Biochemist: The target is an AAA family ATPase from Lactococcus lactis, possibly just one domain of it: MAATIIKDGVTMIKDGVRIVIYGESFIDKSMTAQALSLATGIPYIPKPSEQRLLQSLFSKNEPKGLSFFELASLELKKMEERIQKETIFYKEGANFISDGSVLSEWMLAISYMNLDANTKSYKPKYLLRQLLNISDKKSSDLYLQAYGQVAKLHAKEWYSHVIELQEEQKEGLSAELKISLRGAFQNIGLEPINIIGNEIEKIDKIIQLLNLPQILSSKEALQQAKS

The starting binder is a nanobody, numbered sequentially along its chain: QVQLAETGGGLVQPGGARTLSCAASESVSSIEGIGWYRQAPGKPRELVAEIFKNGKIIYGDSLKGRFTISRDNAANTVNLQMNNLAPEDTALYYCNAHKQPRNRIYSYWGQGTQVTVSS

The two are predicted to dock like this:
């Protein structure tokens, strides 16, 4: 039974499917989300463009050299854009497939703030290490926690299903981050659905488990998403 | 809460056959998706076969039609018939179920049963 909403004394059944997808591979995640949208006809919400926002906020092409608070501002703006787009669909009771989630992307972004200057591959444990070592750790922790509460509230209210994609071979999220992400969703009543399989199998399984409409085969949808 | 119990594992010679059975604590016909996954040492877990409430079946790509999944409502089991087994099929085989008791889908795992294919 879908969640029920009472408005003006009338019980309403919330029937929109508001899917968010997170996982171990950023490229495979976006491709799976796009292919699922093509296969089902459900609107795709892309992740916010970091490049556009860096240029708009800081006149820069990459996050290197930004202070902690500049990086936090960037991530706050990404969250705002995601919330705005998802809210439009939510208020109309419409379906959507979001590439990432407000909660998972916030936690990943916190990890990225501990970036080595010679790499663009952030490891989640660097954020924890950075927070423990900075002189303003207490203030930074409180700030991040406050924003995490906004992400949790939005996820709790807006998302109907959370998909966790399993990467077959490539290094993905650390075991620590996976546990933290699952726990965060579970604490707000959203059980991540772990999807295991190759590219086509993942799309097929999501469609069947959620009983989604299908207007293209998963193979055709994946081919279109890749091009 | 769905409890799952796998049986039927063991030692099999190459080219042999074996049937795995997954007994569920709830009706297998009411479960949104139930099926089999496997994990060989040092490898990620992969899909073997899954049967959905509407009767559709998805097979893992690596199996090439050697395995068949079926639902036995009388025994309340989901069975995996494995034919022409090879050493690469050696793995711990897990039963997995997805159940939607309200507006959320939950995932449940069995403890697994070992299938070993040796010459």
């Amino acid at each position: 039974m879908a969640a029920t909403i009472i408005k003006d004394g009338v019980t309403m059944i919330k029937d929109g499917v508001r899917i968010v997808i997170y996982g171990e591979s950023f490229i495979d995640k976006s491709m799976t989300a796009q292919a699922l949208s093509l296969a089902t006809g459900i609107p795709y919400i892309p992740k916010p463009s970091e490049q556009r926002l860096l240029q708009s906020l800081f006149s820069k092409n990459e996050p290197k050299g930004l202070s902690f608070f500049e990086l936090a501002s960037l991530e706050l703006k990404k969250m705002e854009e995601r919330i705005q787009k998802e809210t439009i669909f939510y208020k109309e009771g419409a379906n959507f497939i979001s590439d990432g989630s407000v909660l998972s992307e916030w936690m990943l972004a916190i990890s990225y703030m501990n970036l080595d200057a010679n790499t663009k591959s952030y490891k989640p444990k660097y954020l924890l290490r950075q927070l423990l070592n900075i002189s303003d750790k207490k203030s930074s922790d409180l700030y991040l926690q406050a924003y995490g509460q906004v992400a949790k509230l939005h996820a709790k209210e807006w998302y109907s299903h959370v998909i966790e994609l399993q990467e077959e071979q490539k290094e993905g999220l650390s075991a620590e981050l996976k546990i933290s992400l699952r726990g965060a969703f579970q604490n707000i009543g959203l059980e991540p659905i772990n999807i295991i399989g190759n590219e086509i199998e993942k799309i097929d399984k999501i469609i069947q488990l959620l009983n989604l409409p299908q207007i293209l085969s998963s193979k055709e949808a994946l081919q279109q998403a890749k091009s | 809460q769905v409890q799952l119990a796998e049986t039927g594992g063991g030692l099999v010679q190459p080219g042999g056959a074996r049937t795995l059975s997954c007994a569920a604590s709830e009706s297998v016909s009411s479960i949104e998706g139930i099926g089999w996954y496997r994990q060989a040492p040092g490898k990620p877990r992969e899909l073997v076969a899954e049967i959905f409430k509407n009767g559709k079946i998805i097979y893992g790509d690596s199996l090439k039609g050697r395995f068949t999944i079926s639902r036995d409502n009388a025994a309340n089991t989901v069975n995996l018939q494995m034919n022409n087994l090879a050493p690469e099929d050696t793995a711990l085989y897990y039963c997995n179920a997805h159940k939607q008791p309200r507006n959320r889908i939950y995932s449940y795992w069995g403890q697994g049963t070992q299938v070993t294919v040796s010459s």

Where do they meet?

Structural biologist: The site combines a helical surface, carrying E201, D204, K205, Q208, L209 and L210, with strand residues H161 and I193 and loop residues S160, G189, L190, E191, I196 and N198. The binder's CDR2 lies against the helical part, CDR3 reaches from L209 to the loops, and framework residues cover I196 and E201. All structures and binding effects here are inferred by computation, not observed.

Biochemist: What does the binder mutation K56→E do?

Structural biologist: The modelled interaction gets much weaker. K56, in CDR2, rests against the target's Q208, whereas the glutamate candidate has no reliable placement. Reversing the charge may be unfavorable near a helix that already carries the acidic D204 and E201.

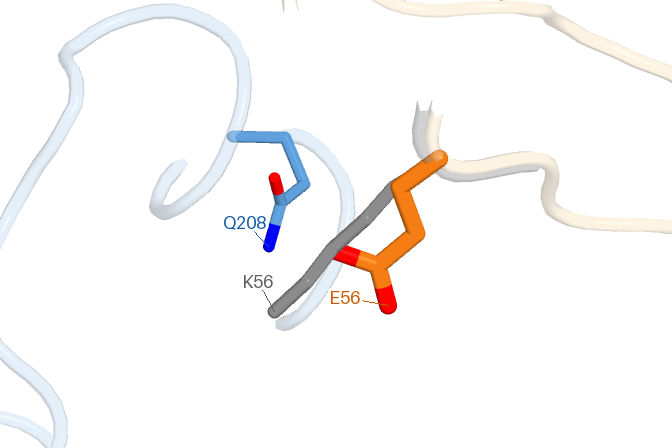
K56→E on the earlier pose beside target Q208, with the old side chain gray, the new one orange and the target blue. Only one of the repeated predictions is pictured each time, with dashes for its possible hydrogen bonds; only those that persist from model to model count as bonds in the text.

Biochemist: And I58→V, also in CDR2?

Structural biologist: Predicted affinity falls sharply. I58 packs against the target's D204 and K205, and with valine no convincing binding arrangement emerges. Valine is just one carbon smaller, so the fit may depend on isoleucine's full reach.

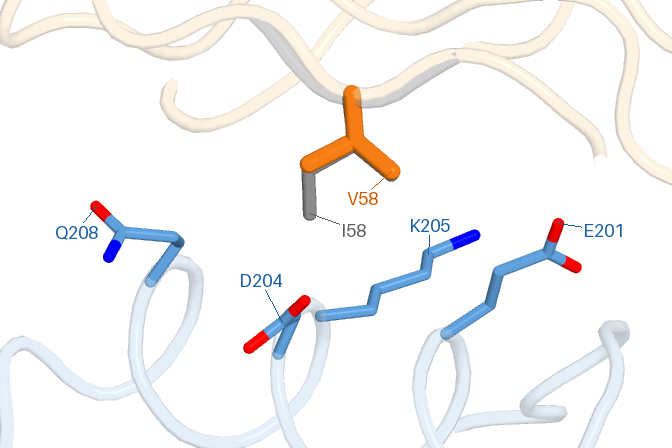
I58→V on the earlier pose, with target E201, D204, K205 and Q208.

Biochemist: How does E50→Q fare?

Structural biologist: It is far inferior by the score. E50, in CDR2, forms a salt bridge with the target's K205, and the glutamine candidate cannot be positioned with confidence. Glutamine keeps the shape but removes the charge, which suggests that the charge pairing is what counts.

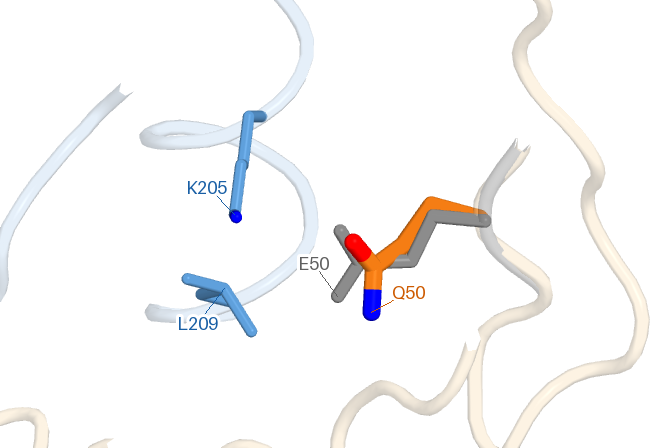
E50→Q on the earlier pose, with target K205 and L209.

Biochemist: What about H98→D, in CDR3?

Structural biologist: The predicted effect is roughly neutral, so H98 stays. Histidine lies against the target's L209. Aspartate keeps that contact and adds a salt bridge to K205, while the binder's I105 gains contact with L210. Those additions bring no net benefit, perhaps because burying a charge has a cost and K205 already has a partner in E50.

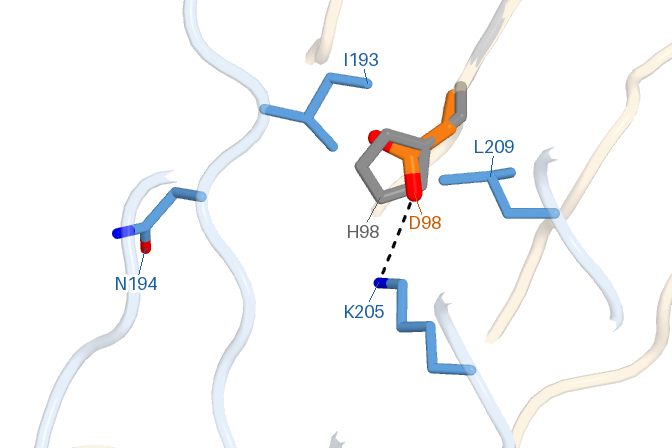
H98→D with target I193, N194, K205 and L209.

Biochemist: What happens with G33→P?

Structural biologist: The modelled interface deteriorates badly. G33, in CDR1, only grazes the target's L209, yet proline leaves the pose uncertain. So slight a contact explains little. Proline's ring may crowd the spot or force a backbone shape that does not suit the loop.

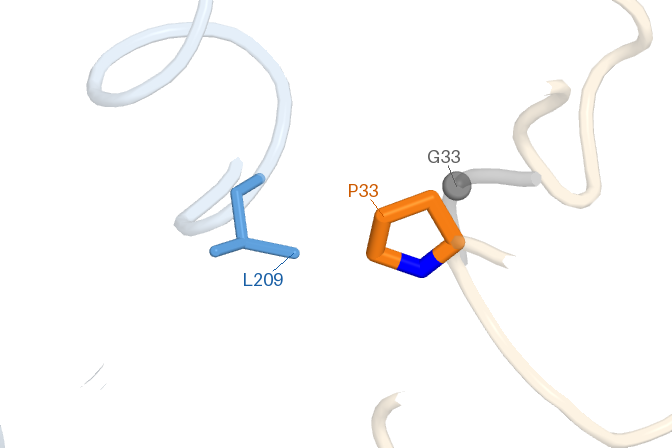
G33→P with target L209.

Biochemist: And its neighbor, E32→Y?

Structural biologist: The predicted effect is strongly negative. E32 is only marginally in contact with the target's L209, and the tyrosine candidate finds no dependable pose. A large aromatic ring may be more than this position can accommodate.

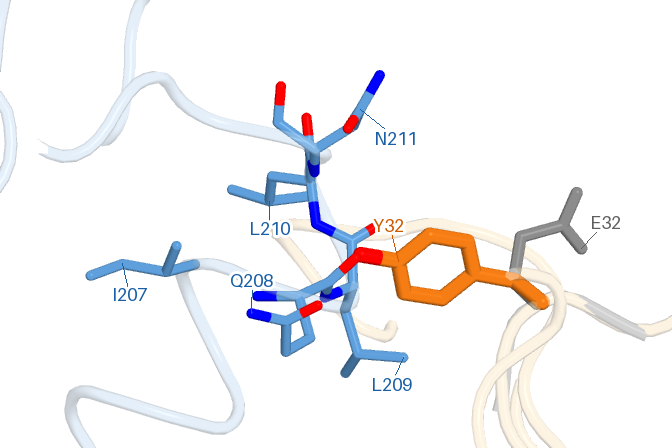
E32→Y on the earlier pose, with target I207 through N211.

Biochemist: Back in CDR2, what does F52→I give?

Structural biologist: A large drop in predicted affinity. F52 lies across the target's K205, Q208 and L209, while isoleucine yields no trustworthy complex. Both are hydrophobic, but a short, branched side chain probably cannot cover the same surface as a flat ring.

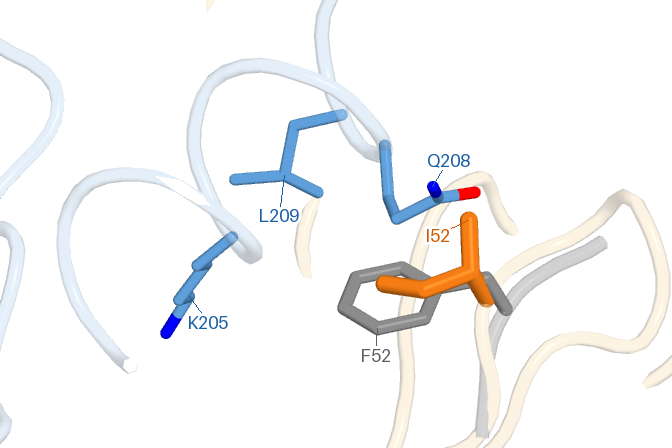
F52→I on the earlier pose, with target K205, Q208 and L209.

Biochemist: And F52→M?

Structural biologist: This candidate is also far inferior by the score. The ring's packing against K205, Q208 and L209 again gives way to an uncertain pose. Methionine is longer and more flexible than isoleucine, so the two results together point to a need for phenylalanine's broad, rigid face.

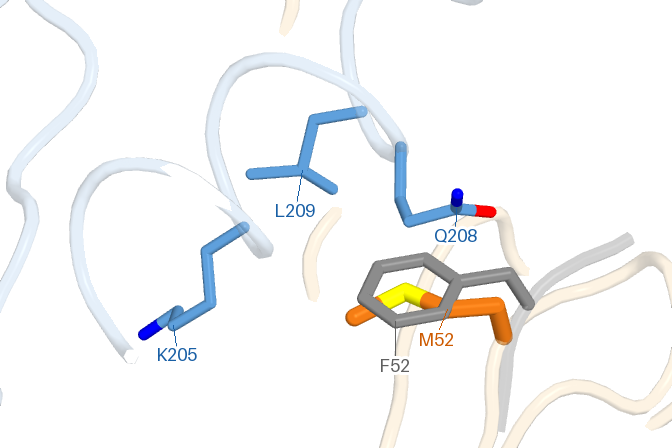
F52→M with target K205, Q208 and L209.

Biochemist: How does I58→E turn out?

Structural biologist: The modelled interaction weakens greatly. Isoleucine's packing on the target's D204 and K205 is replaced by no credible arrangement. Glutamate might pair with K205 in principle, but it would also sit beside the acidic D204. As with valine, losing a close nonpolar fit is a plausible cause.

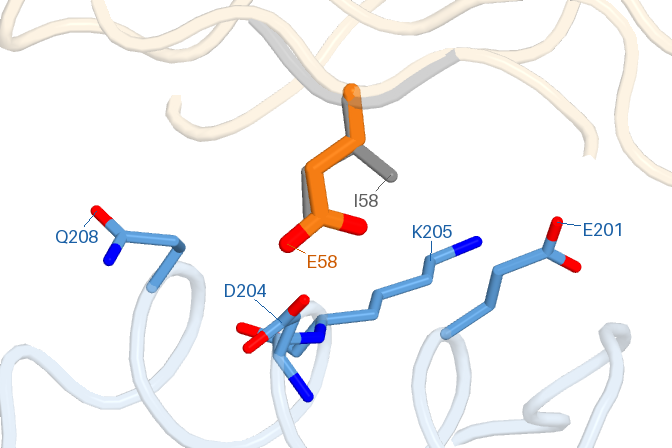
I58→E on the earlier pose, with target E201, D204, K205 and Q208.

Biochemist: In CDR3, what does N103→S do?

Structural biologist: Predicted affinity falls steeply. N103 just brushes the target's S160 and H161, and the serine candidate has no well-defined placement. The contacts do not explain so large a loss.

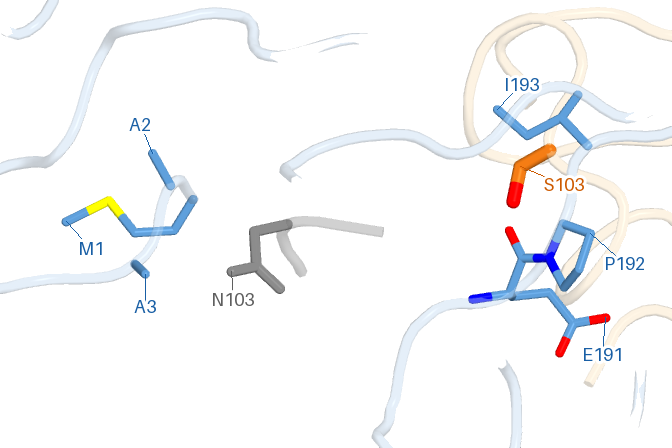
N103→S on the earlier pose, with target M1 to A3 and E191 to I193.

Biochemist: And N103→G?

Structural biologist: The modelled interface improves, and this becomes the best design so far. Asparagine's faint touch on S160 and H161 goes, and glycine makes no consistent target contact, so the gain may come from the loop's shape. Glycine readily adopts backbone angles that asparagine tolerates and serine handles less well, which would fit both results here.

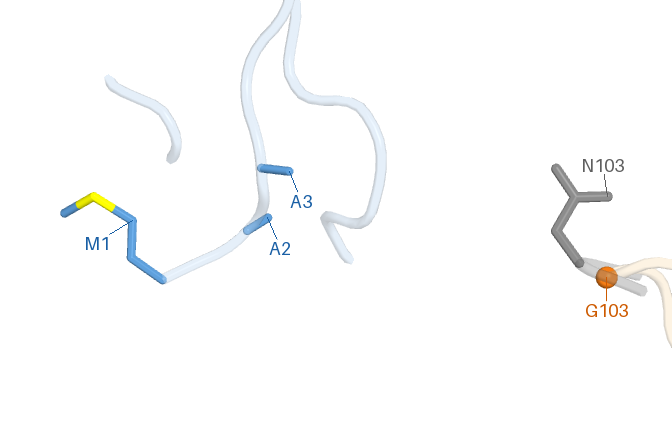
N103→G with target M1, A2 and A3.

Biochemist: With G103 in place, what about R104→D?

Structural biologist: The predicted effect is heavily negative. In the best design so far, this CDR3 arginine packs against the target's G189 and hydrogen bonds to its backbone. With aspartate, the pose becomes unreliable. Aspartate is short, cannot donate a hydrogen bond to a backbone carbonyl, and may be repelled by the target's nearby E191.

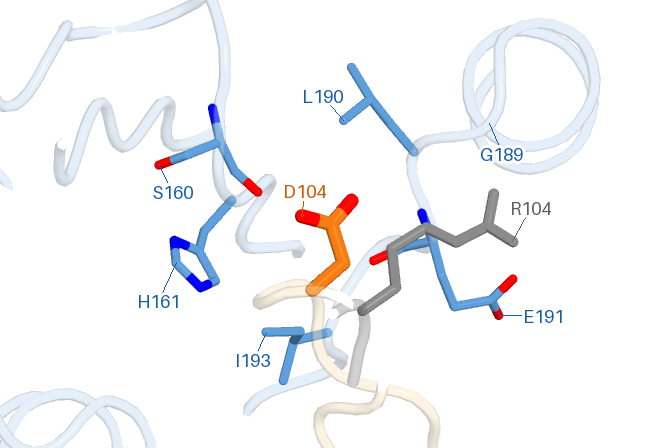
R104→D on the earlier pose, with target S160, H161, G189, L190, E191 and I193.

Biochemist: What comes of Y59→R?

Structural biologist: Predicted affinity is essentially unchanged, and the mutation is not kept. Tyrosine and arginine at this CDR2 position both only skim the target's E201. An opposite charge apparently adds little without a close approach.

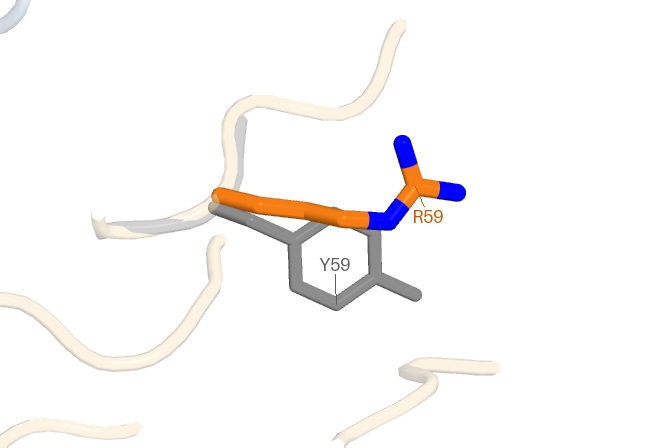
Y59→R, with no target residue near enough to be drawn.

Biochemist: How about E32→V in CDR1?

Structural biologist: The modelled interaction gets stronger, so V32 joins G103 in the best design so far. Where glutamate hardly reaches the target's L209, valine packs against it. The binder's R104 also regains a hydrogen bond to the backbone of S160, which it had in the starting design. A compact nonpolar group seems to suit the leucine better than a charge or tyrosine's bulk, although tyrosine was tried without G103.

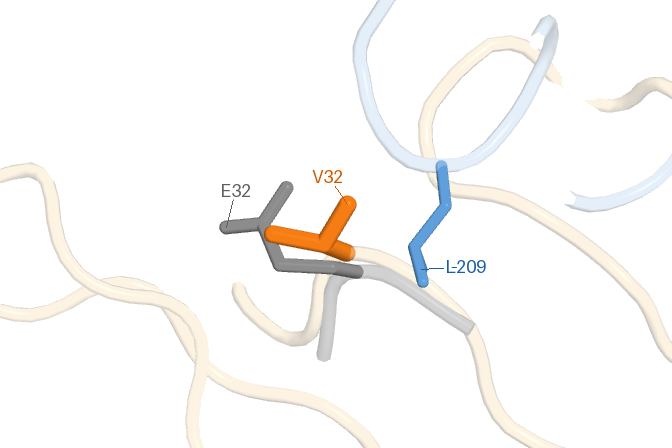
E32→V with target L209.

Biochemist: What does I58→R do to that design?

Structural biologist: The modelled interface deteriorates severely. The binder adopts a different pose, and in place of isoleucine's packing on D204 and K205, arginine ends up near the target's K29, another positive charge. That pairing may be a consequence of the move. Since smaller, acidic and basic replacements all fare badly, the original site seems to need isoleucine's particular fit.

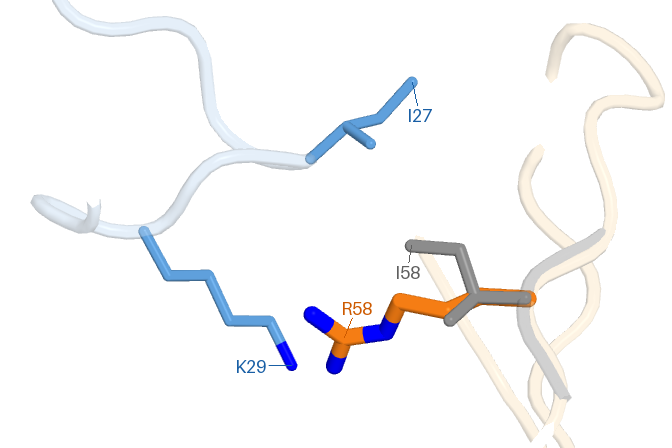
I58→R with the old binder laid onto the new pose, showing target I27 and K29.

Biochemist: And R104→Q?

Structural biologist: Predicted affinity rises, and the mutation is kept. Arginine hydrogen bonds to the target's backbone at S160 and G189 and packs on L190. Glutamine retains the S160 bond and the L190 packing, and exchanges the G189 bond for one to the backbone of E191. A positive charge therefore appears unnecessary. Both residues can donate hydrogen bonds, unlike aspartate, and glutamine's length may fit these loops better.

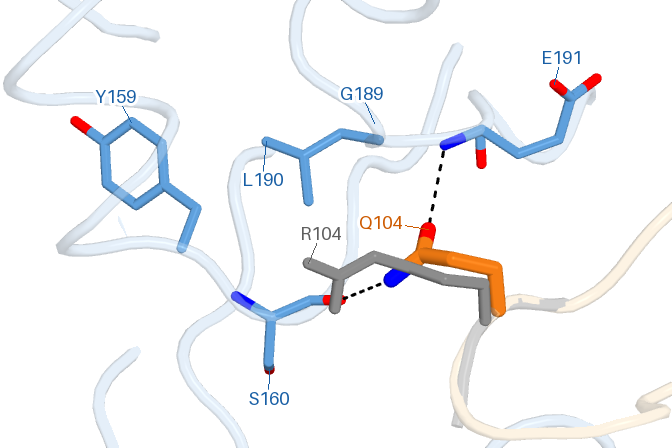
R104→Q with target Y159, S160, G189, L190 and E191.

Biochemist: Which design comes out best overall?

Structural biologist: The one carrying E32→V/N103→G/R104→Q, which is far superior to the start by the score and has a confidently predicted interface. In this complex, the backbone of the binder's G103 hydrogen bonds to the target's H161, and the binder's H98 hydrogen bonds to K205. Its sequence is: QVQLAETGGGLVQPGGARTLSCAASESVSSIVGIGWYRQAPGKPRELVAEIFKNGKIIYGDSLKGRFTISRDNAANTVNLQMNNLAPEDTALYYCNAHKQPRGQIYSYWGQGTQVTVSS

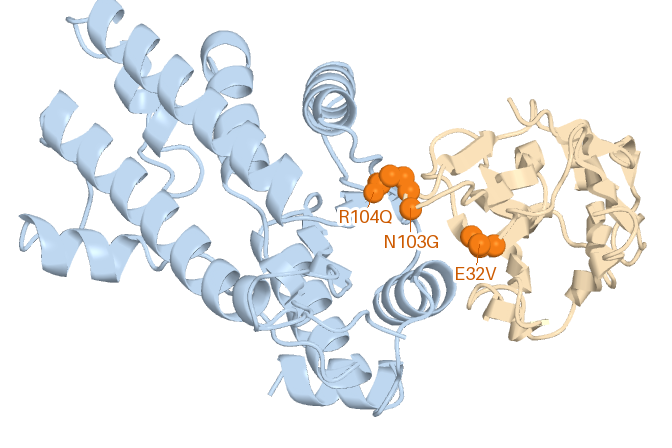
The whole final complex, with the target pale blue, the binder pale orange and the side chains that differ from the start as orange spheres.

Biochemist: So what does this target want from a binder?

Structural biologist: On the helical surface, the predictions favor a closely fitted CDR2: an acid at binder position 50 for the target's K205, a phenylalanine ring at 52 across K205, Q208 and L209, isoleucine at 58 against D204 and K205, and lysine over glutamate at 56 beside Q208. They also favor a small hydrophobic side chain at 32 against L209. At the target's loops, they favor glycine at 103 and a neutral hydrogen-bond donor at 104 that reaches the backbone.

Other binder contacts persist, though no candidate tests them. Y37 and W109 cover I196, L47 and D61 meet E201, N54 hydrogen bonds to Q208, I105 packs on I193 and L209, and Y106 rests on E191.

The predictions argue against neutralizing E50, shrinking or charging I58, replacing the F52 ring with a nonaromatic chain, and placing acids at 56 or 104. Tyrosine at 32, proline at 33 and serine at 103 are disfavored too, even though the original residues hardly touch the target. Adding a charge at 59 or 98 brings no clear predicted gain.